The target is the bacterial enamine deaminase RidA.

Target sequence: MTMAKQVYPSDLPYPFSAAVRTGNLLFVSGQVGMRDGQVVEGIEAQTRATLENIREVLARAGASLEDVVKVTVFLSDMSLWPKMNEVYREFFPKDPPARSALGANGLALPELLVEIECVAEVGSGDVSGET

Starting minibinder sequence: STLEFQRESVLFARKESKEILDKIDAGEATDAEVARVKRLYRSNIKAFERLKAKGMLTDRQVRETAETFARAKKLL

Co-folded model of the target and the binder:
């Protein structure tokens, strides 16, 4: 049996996986601030929903936010950066991952203000039972 | 549009859920597939109700989706 990439399917009818694992690296597709098929209102709520969605995808692969080593944040407008950060720090309070944050000329839907993708190394975090 | 996105998502969720529910009935579904059906239901049930209320689904789509989601709900 040859080793193949491990695919975690998207729940959407579009040509991307929710995440792909190769070895111990897990690549999580960009998540957005949606609940129940609707974009939630405002940058703070969207950032929270986005990071909660990332946490859920990570959990499907047996990983947690503590395993995340790289984050890329796309904002529809860089003026949103301070309020995005206020929420973001709640999810990465200790030893945060490497990060890029940049402005984009639009996201998939006009109401979207933020999209976040990440890379995790499974098993790299400071998980429960060790401290 | 947001409504069109919701419509595509709901119809996809129904199709995928039915396939898995049929596997569950046959005793062939994995734990991951059971979890996926539950996730698809939770993520789409409110969107389905909104689309139905707005007349964005055919009578057949309403009936088939309602039937599939009722089966999915029993797994919760």
């Amino acid at each position: 049996m040859t080793m193949a990439k491990q695919v975690y399917p998207s729940d959407l009818p579009y040509p991307f996986s929710a995440a792909v694992r190769t070895g111990n690296l897990l690549f999580v597709s960009g998540q957005v601030g949606m609940r129940d098929g609707q974009v939630v209102e405002g940058i703070e709520a969207q950032t929270r929903a986005t990071l909660e969605n990332i946490r859920e995808v990570l959990a499907r692969a047996g990983a947690s936010l503590e395993d995340v080593v790289k984050v890329t944040v796309f904002l529809s407008d860089m003026s949103l950066w301070p309020k995005m950060n206020e929420v973001y720090r709640e999810f990465f309070p200790k030893d945060p991952p490497a990060r890029s944050a940049l402005g984009a000329n639009g996201l998939a839907l006009p109401e979207l203000l933020v999209e976040i993708e990440c890379v995790a190394e499974v098993g790299s975090g400071d998980v429960s039972g060790e401290t | 549009s947001t409504l069109e996105f919701q419509r595509e998502s709901v119809l996809f969720a129904r199709k995928e859920s039915k396939e898995i529910l049929d596997k569950i009935d046959a005793g062939e579904a994995t734990d991951a597939e059971v979890a996926r059906v539950k996730r698809l239901y939770r993520s789409n049930i409110k969107a389905f109700e909104r689309l139905k209320a707005k007349g964005m689904l055919t009578d057949r789509q309403v009936r088939e989706t309602a039937e599939t989601f009722a089966r999915a709900k029993k797994l919760l």

All structures and binding effects described here are computed, not measured.

The first variant changes binder glutamate 4, which has no steady target contact, to glutamine. Its predicted affinity comes out even with that of the parent sequence, meaning the best design so far. Gln4 makes no steady contact either, suggesting that this helix 1 charge matters little. The change is not kept.

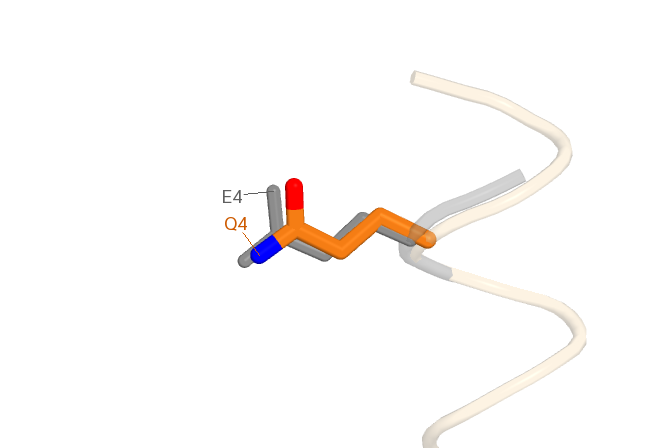
Glutamate 4 to glutamine, with the old side chain gray and the new one orange; target residues, blue in other close-ups, are too distant to draw. These views use one predicted model apiece and draw its polar contacts as dashes; the text follows the consensus of the predictions, so the two can differ.

The next variant changes glutamate 8 to alanine, arginine 36 to tyrosine, arginine 39 to lysine and arginine 42 to tyrosine. Glu8 hydrogen-bonds to target Tyr14. On helix 2, Arg36 and Arg39 form salt bridges with target Asp11, and Arg42 grazes target Asp36. Modeling suggests that the set greatly loosens binding. No reliable pose emerges, perhaps because several polar links are disturbed together.

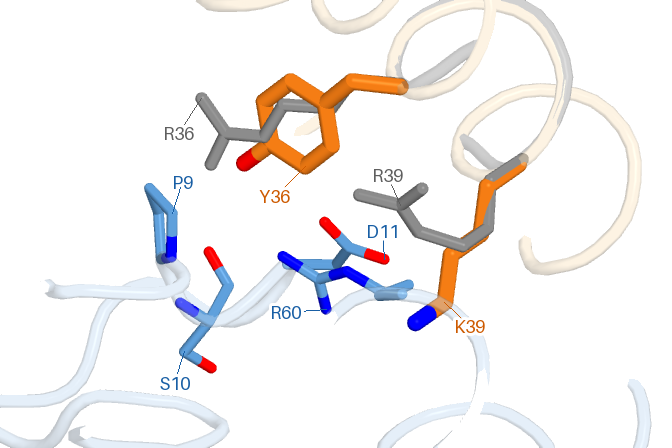
Arginine 39 to lysine and arginine 36 to tyrosine, laid onto the parent's pose near target Ser10, Asp11 and Arg60.

Threonine 2 to serine comes with phenylalanine 5 to tryptophan, arginine 39 to glutamate and leucine 40 to asparagine. Thr2 hydrogen-bonds to target Glu111, Phe5 rests against target Leu12, Tyr14 and Met34, and the other two meet target Asp11. The combination seems to hurt predicted binding badly. The binder's placement is uncertain, but Glu39 could repel target Asp11.

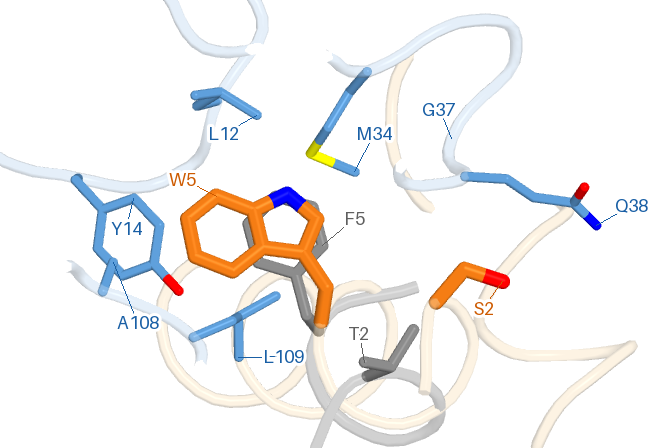
Phenylalanine 5 to tryptophan and threonine 2 to serine, with target Leu12, Tyr14, Met34 and Leu109.

Another variant changes serine 1 to threonine, phenylalanine 12 to methionine, arginine 36 to tyrosine and arginine 39 to isoleucine. Ser1 brushes target Leu109, Phe12 covers target Asp11, Leu12 and Pro13, and both arginines pair with that aspartate. These changes are predicted to strongly disfavor complex formation. They yield no dependable complex, plausibly because neither replacement for arginine can form a salt bridge.

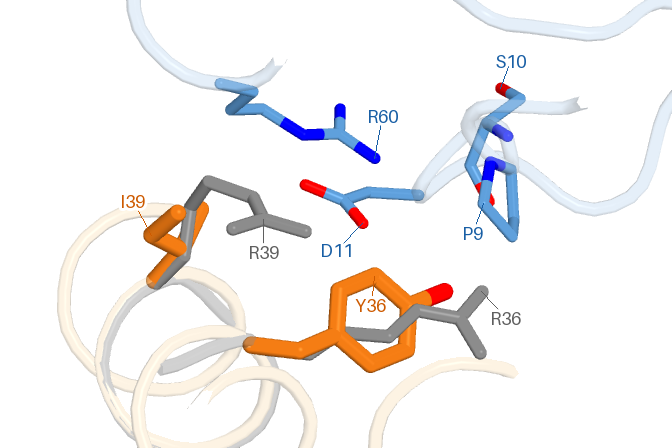
Arginine 36 to tyrosine and arginine 39 to isoleucine, laid onto the parent's pose near target Asp11 and Arg60.

Next come arginine 50 to glutamine and arginine 60 to glutamate. Binder Arg50 hydrogen-bonds to target Gln38 and the backbone of target Asp36, while binder Arg60, on helix 3, has no steady contact. Predicted engagement of the target intensifies, and this variant becomes the parent sequence. Gln50 retains the bond to Gln38, and binder Ser43 gains a backbone-to-backbone hydrogen bond with target Gly37. That bond may explain the gain, though neither change can be credited alone.

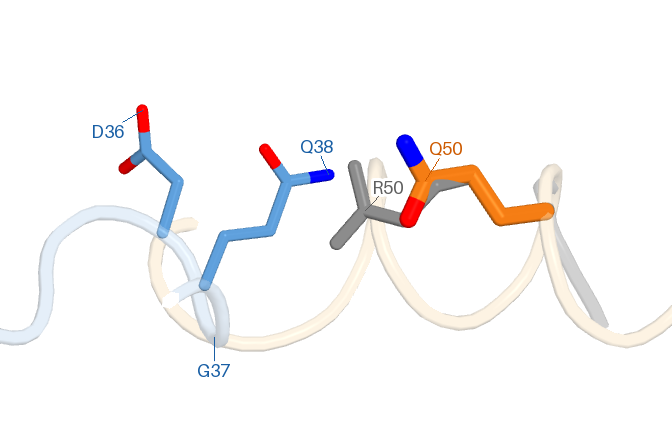
Arginine 50 to glutamine, with target Asp36, Gly37 and Gln38.

Serine 43 to phenylalanine alters the helix 2 residue whose backbone now bonds to target Gly37. Versus the parent sequence, this variant is predicted to be the stronger binder, and it is carried forward. Phe43 keeps the backbone bond and lies against target Met34 and Gly37. Its ring probably buries nonpolar surface that a small, polar serine cannot cover.

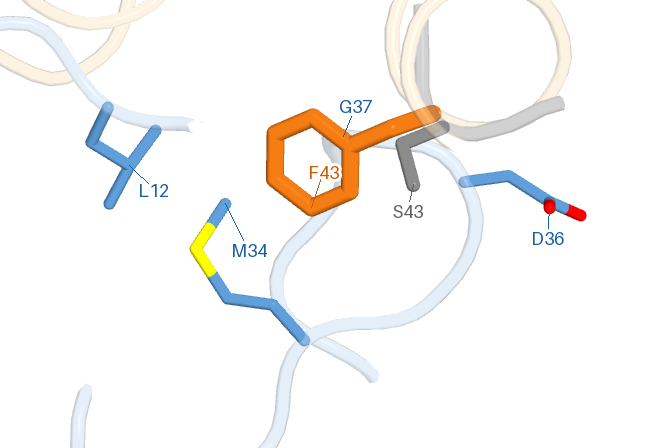
Serine 43 to phenylalanine, with target Leu12, Met34, Asp36 and Gly37.

Glutamate 8 to tryptophan replaces the hydrogen-bond partner of target Tyr14. The computed affinity comes out far behind that of the parent sequence. Trp8 only skims target Pro13 and Tyr14, so a bulky ring apparently cannot stand in for a side chain able to accept a hydrogen bond.

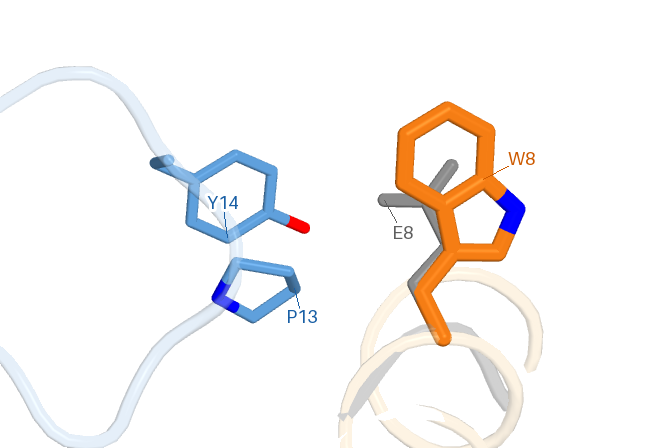
Glutamate 8 to tryptophan, with target Pro13 and Tyr14.

Lysine 15 to arginine is paired with glutamine 50 to arginine. Lys15 has no steady contact, and Gln50 hydrogen-bonds to target Gln38. The modeled complex suggests essentially unchanged binding, so the parent sequence stays. Arg15 finds no partner, while Arg50 keeps the bond and adds packing against Gln38. Either glutamine or arginine seems able to serve here.

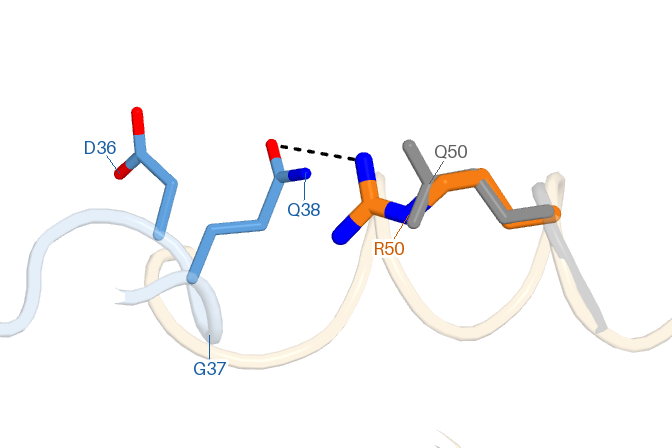
Glutamine 50 to arginine, with target Asp36, Gly37 and Gln38.

Arginine 14 to asparagine alters a helix 1 position with no lasting target contact. The change seems binding-neutral in the prediction and is not adopted here. Asn14 also lacks a partner, which probably explains the indifference.

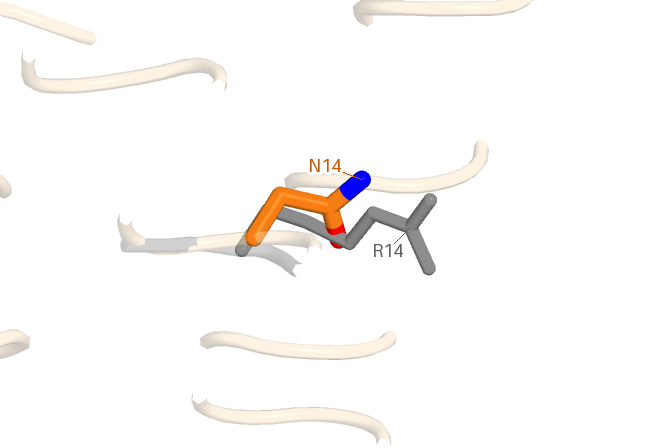
Arginine 14 to asparagine, with no target residue near enough to draw.

Arginine 14 to asparagine returns alongside glutamate 16 to isoleucine, glutamine 50 to arginine and glutamate 67 to alanine. Of the old residues, only Gln50 steadily touches the target, at Gln38. The set is predicted to favor complex formation, and all four changes enter the parent sequence. Arg50 bonds to and lies against Gln38, while the others make no steady contact. The changes at 14 and 50 have already appeared in neutral variants, so the contacts do not explain this gain.

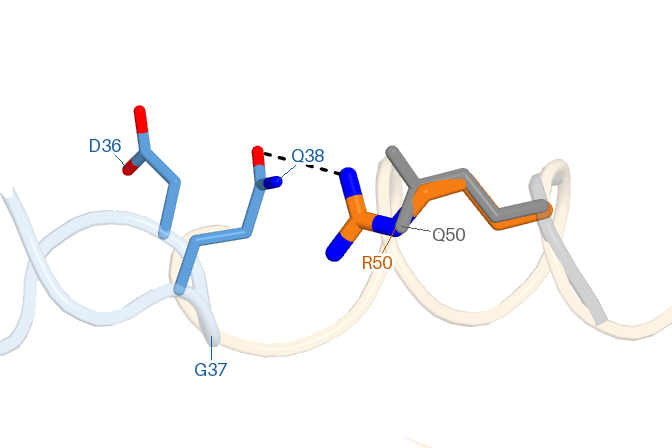
Glutamine 50 to arginine, beside target Asp36, Gly37 and Gln38.

The following variant changes glutamine 6 to leucine, phenylalanine 12 to isoleucine, arginine 39 to asparagine and phenylalanine 43 to asparagine. Gln6 hydrogen-bonds to the backbone of target Gly37, Phe12 and Arg39 meet target Asp11, and Phe43 covers target Met34. Predicted engagement wanes sharply. No trustworthy pose remains, possibly because two aromatic rings and two polar links are removed at once.

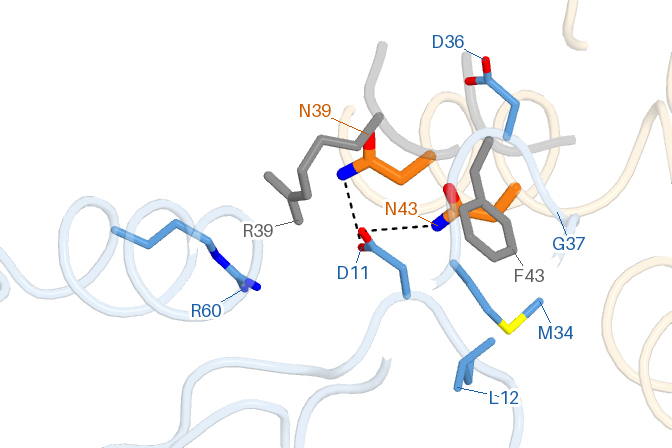
Phenylalanine 43 to asparagine and arginine 39 to asparagine, with target Asp11, Met34, Gly37 and Arg60.

Arginine 36 to phenylalanine is tried alone. Binder Arg36 forms a salt bridge with target Asp11 and hydrogen-bonds to the backbone of target Ser10. Versus the parent sequence, this variant is expected to be much the weaker binder. It cannot be placed reliably. Phenylalanine offers neither charge nor a side-chain hydrogen-bond donor, which suggests that these interactions anchor the binder.

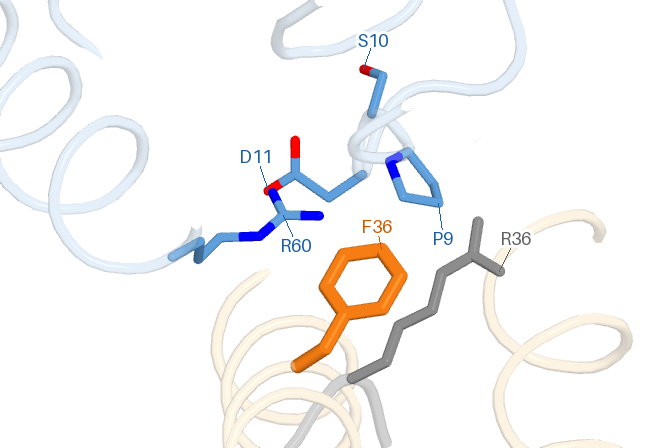
Arginine 36 to phenylalanine, with target Pro9, Ser10, Asp11 and Arg60.

Glutamate 8 to asparagine joins serine 9 to leucine, arginine 42 to tyrosine and arginine 50 to phenylalanine. Glu8 and Arg50 bond to target Tyr14 and Gln38, respectively. Ser9 lightly touches target Leu12 and Pro13, as Arg42 does target Asp36. Predicted affinity comes out far behind the parent's. Without a credible pose, lost hydrogen bonds and crowding by Leu9 are only possible causes.

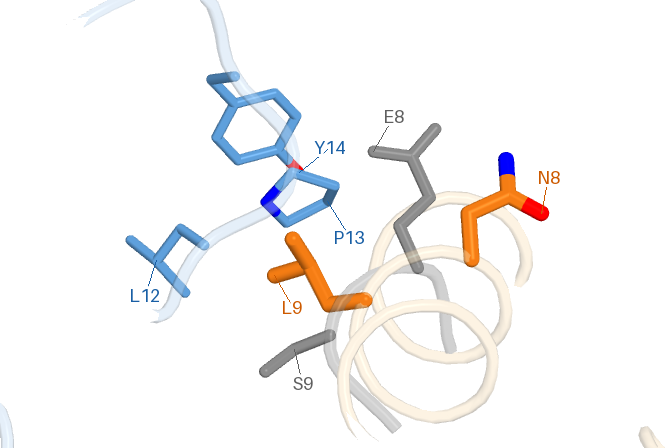
Serine 9 to leucine and glutamate 8 to asparagine, laid onto the parent's pose near target Leu12, Pro13 and Tyr14.

Another set changes phenylalanine 5 to leucine, glutamate 8 to glutamine, arginine 39 to glycine and arginine 50 to lysine. Phe5 sits among target Leu12, Tyr14, Met34 and Leu109, and the others engage target Tyr14, Asp11 and Gln38, respectively. The modeled complex suggests much looser binding. Gln8 still bonds to Tyr14, but Leu5 reaches only Leu109, Gly39 and Lys50 have no steady contact, and binder Lys46 loses its salt bridge to target Asp36. These losses probably add up.

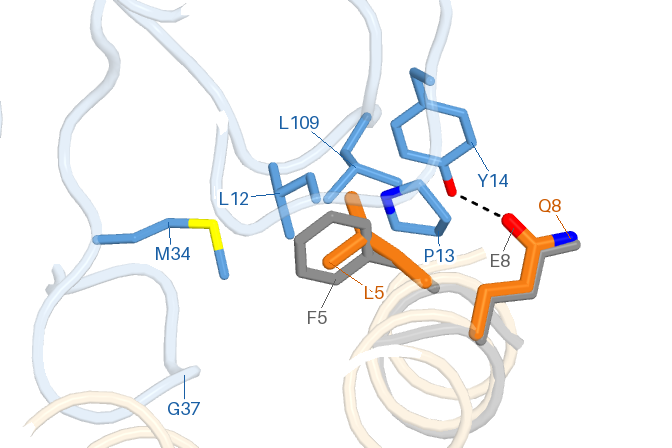
Phenylalanine 5 to leucine and glutamate 8 to glutamine, with target Leu12, Tyr14, Met34 and Leu109.

Phenylalanine 12 to tryptophan comes with arginine 39 to phenylalanine. Phe12 lies over target Asp11 through Pro13, and Arg39 pairs with Asp11 while sitting near the like-charged target Arg60. The pair seems to hurt predicted binding severely. No convincing complex results, so any relief of charge repulsion may be outweighed by the lost salt bridge or the larger ring at 12.

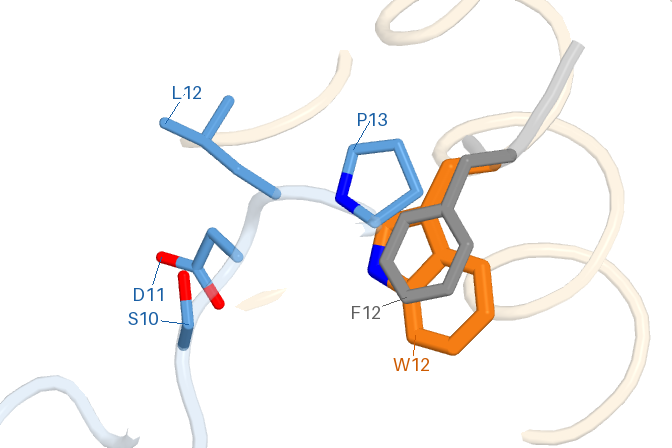
Phenylalanine 12 to tryptophan, with target Ser10, Asp11, Leu12 and Pro13.

Arginine 39 to methionine and arginine 50 to phenylalanine replace partners of target Asp11 and Gln38, respectively. Together they are predicted to heavily disfavor complex formation. The pose is unresolved, but nonpolar side chains presumably suit these polar partners poorly.

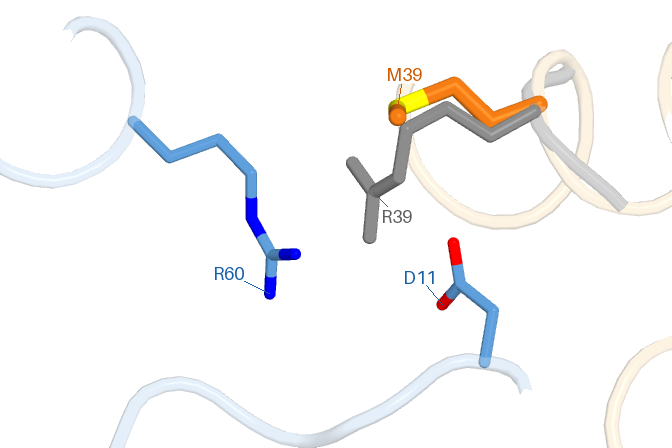
Arginine 39 to methionine, laid onto the parent's pose near target Asp11 and Arg60.

Phenylalanine 12 to alanine and arginine 36 to aspartate both alter residues that hold the target loop around Asp11. Computed engagement wanes steeply, with no well-defined pose. Alanine probably leaves the loop uncovered, and the new aspartate may repel target Asp11.

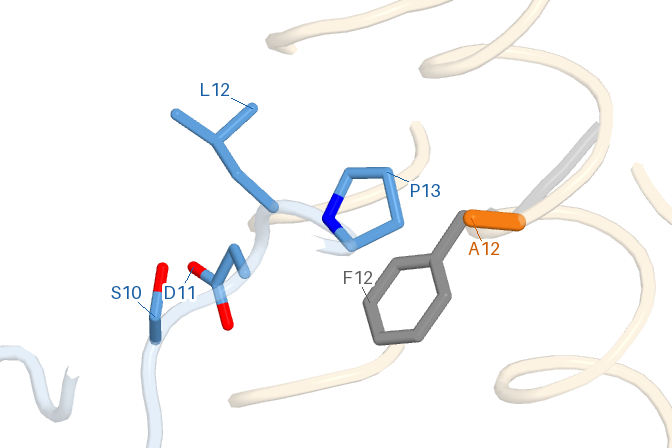
Phenylalanine 12 to alanine, laid onto the parent's pose near target Asp11, Leu12 and Pro13.

Phenylalanine 5 to histidine is combined with lysine 46 to isoleucine. Phe5 contacts target Leu12, Tyr14, Met34 and Leu109, and Lys46 pairs with target Asp36. Versus the parent sequence, this variant is predicted to be the weaker binder. His5 hydrogen-bonds to Tyr14 but packs only against Leu109, and Ile46 just grazes target Gln38. Binder Phe43 and Arg50 also lose their packing against target Met34 and Gln38. The new bond apparently cannot repay the lost packing and salt bridge.

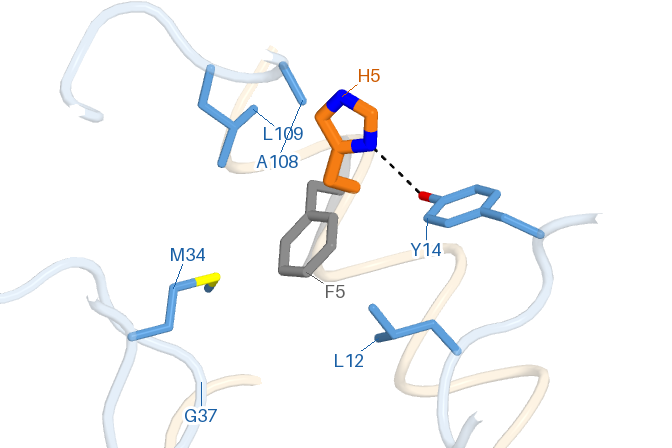
Phenylalanine 5 to histidine, with target Leu12, Tyr14, Met34 and Leu109.

The best design overall carries arginine 14 to asparagine, glutamate 16 to isoleucine, serine 43 to phenylalanine, arginine 60 to glutamate and glutamate 67 to alanine, with position 50 back at arginine. It is predicted to bind far better than the starting design, through a confidently modeled interface.

Final sequence: STLEFQRESVLFANKISKEILDKIDAGEATDAEVARVKRLYRFNIKAFERLKAKGMLTDEQVRETAATFARAKKLL

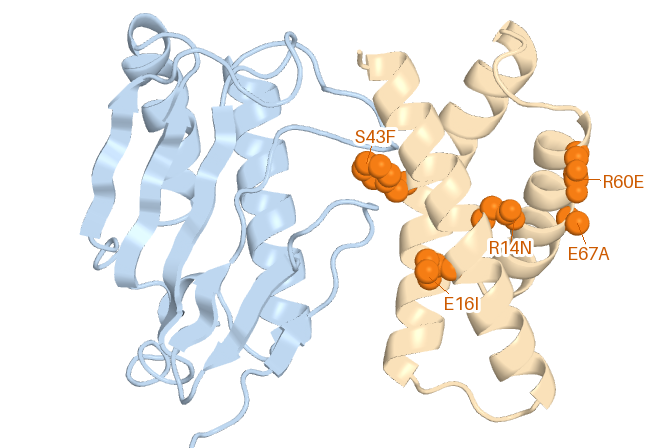
The final complex, with the target pale blue, the binder pale orange and side chains that differ from the start as orange spheres.

The predictions favor a binder that meets RidA's loops with aromatic rings flanked by polar partners. On helix 1, that means Phe5 against target Leu12, Tyr14, Met34 and Leu109, Phe12 over target Asp11 through Pro13, and a hydrogen-bond acceptor such as Glu8 for target Tyr14. Binder Thr2 and Gln6 add bonds to target Glu111 and Gly37.

On helix 2, they favor Arg36 and Arg39 for target Asp11, with Leu40 alongside, Phe43 on target Met34 and Gly37, Lys46 for target Asp36, and arginine or glutamine at 50 for target Gln38. The evidence is clearest for binder positions 8, 36 and 43, each changed alone; the rest is inferred from contacts and combined changes.

The predictions argue against removing or reversing the positive charges facing target Asp11, putting a bulky ring at binder position 8, or replacing the interface phenylalanines. Swapping charged for neutral polar side chains at binder positions 4 and 14, outside the interface, is expected to do little alone.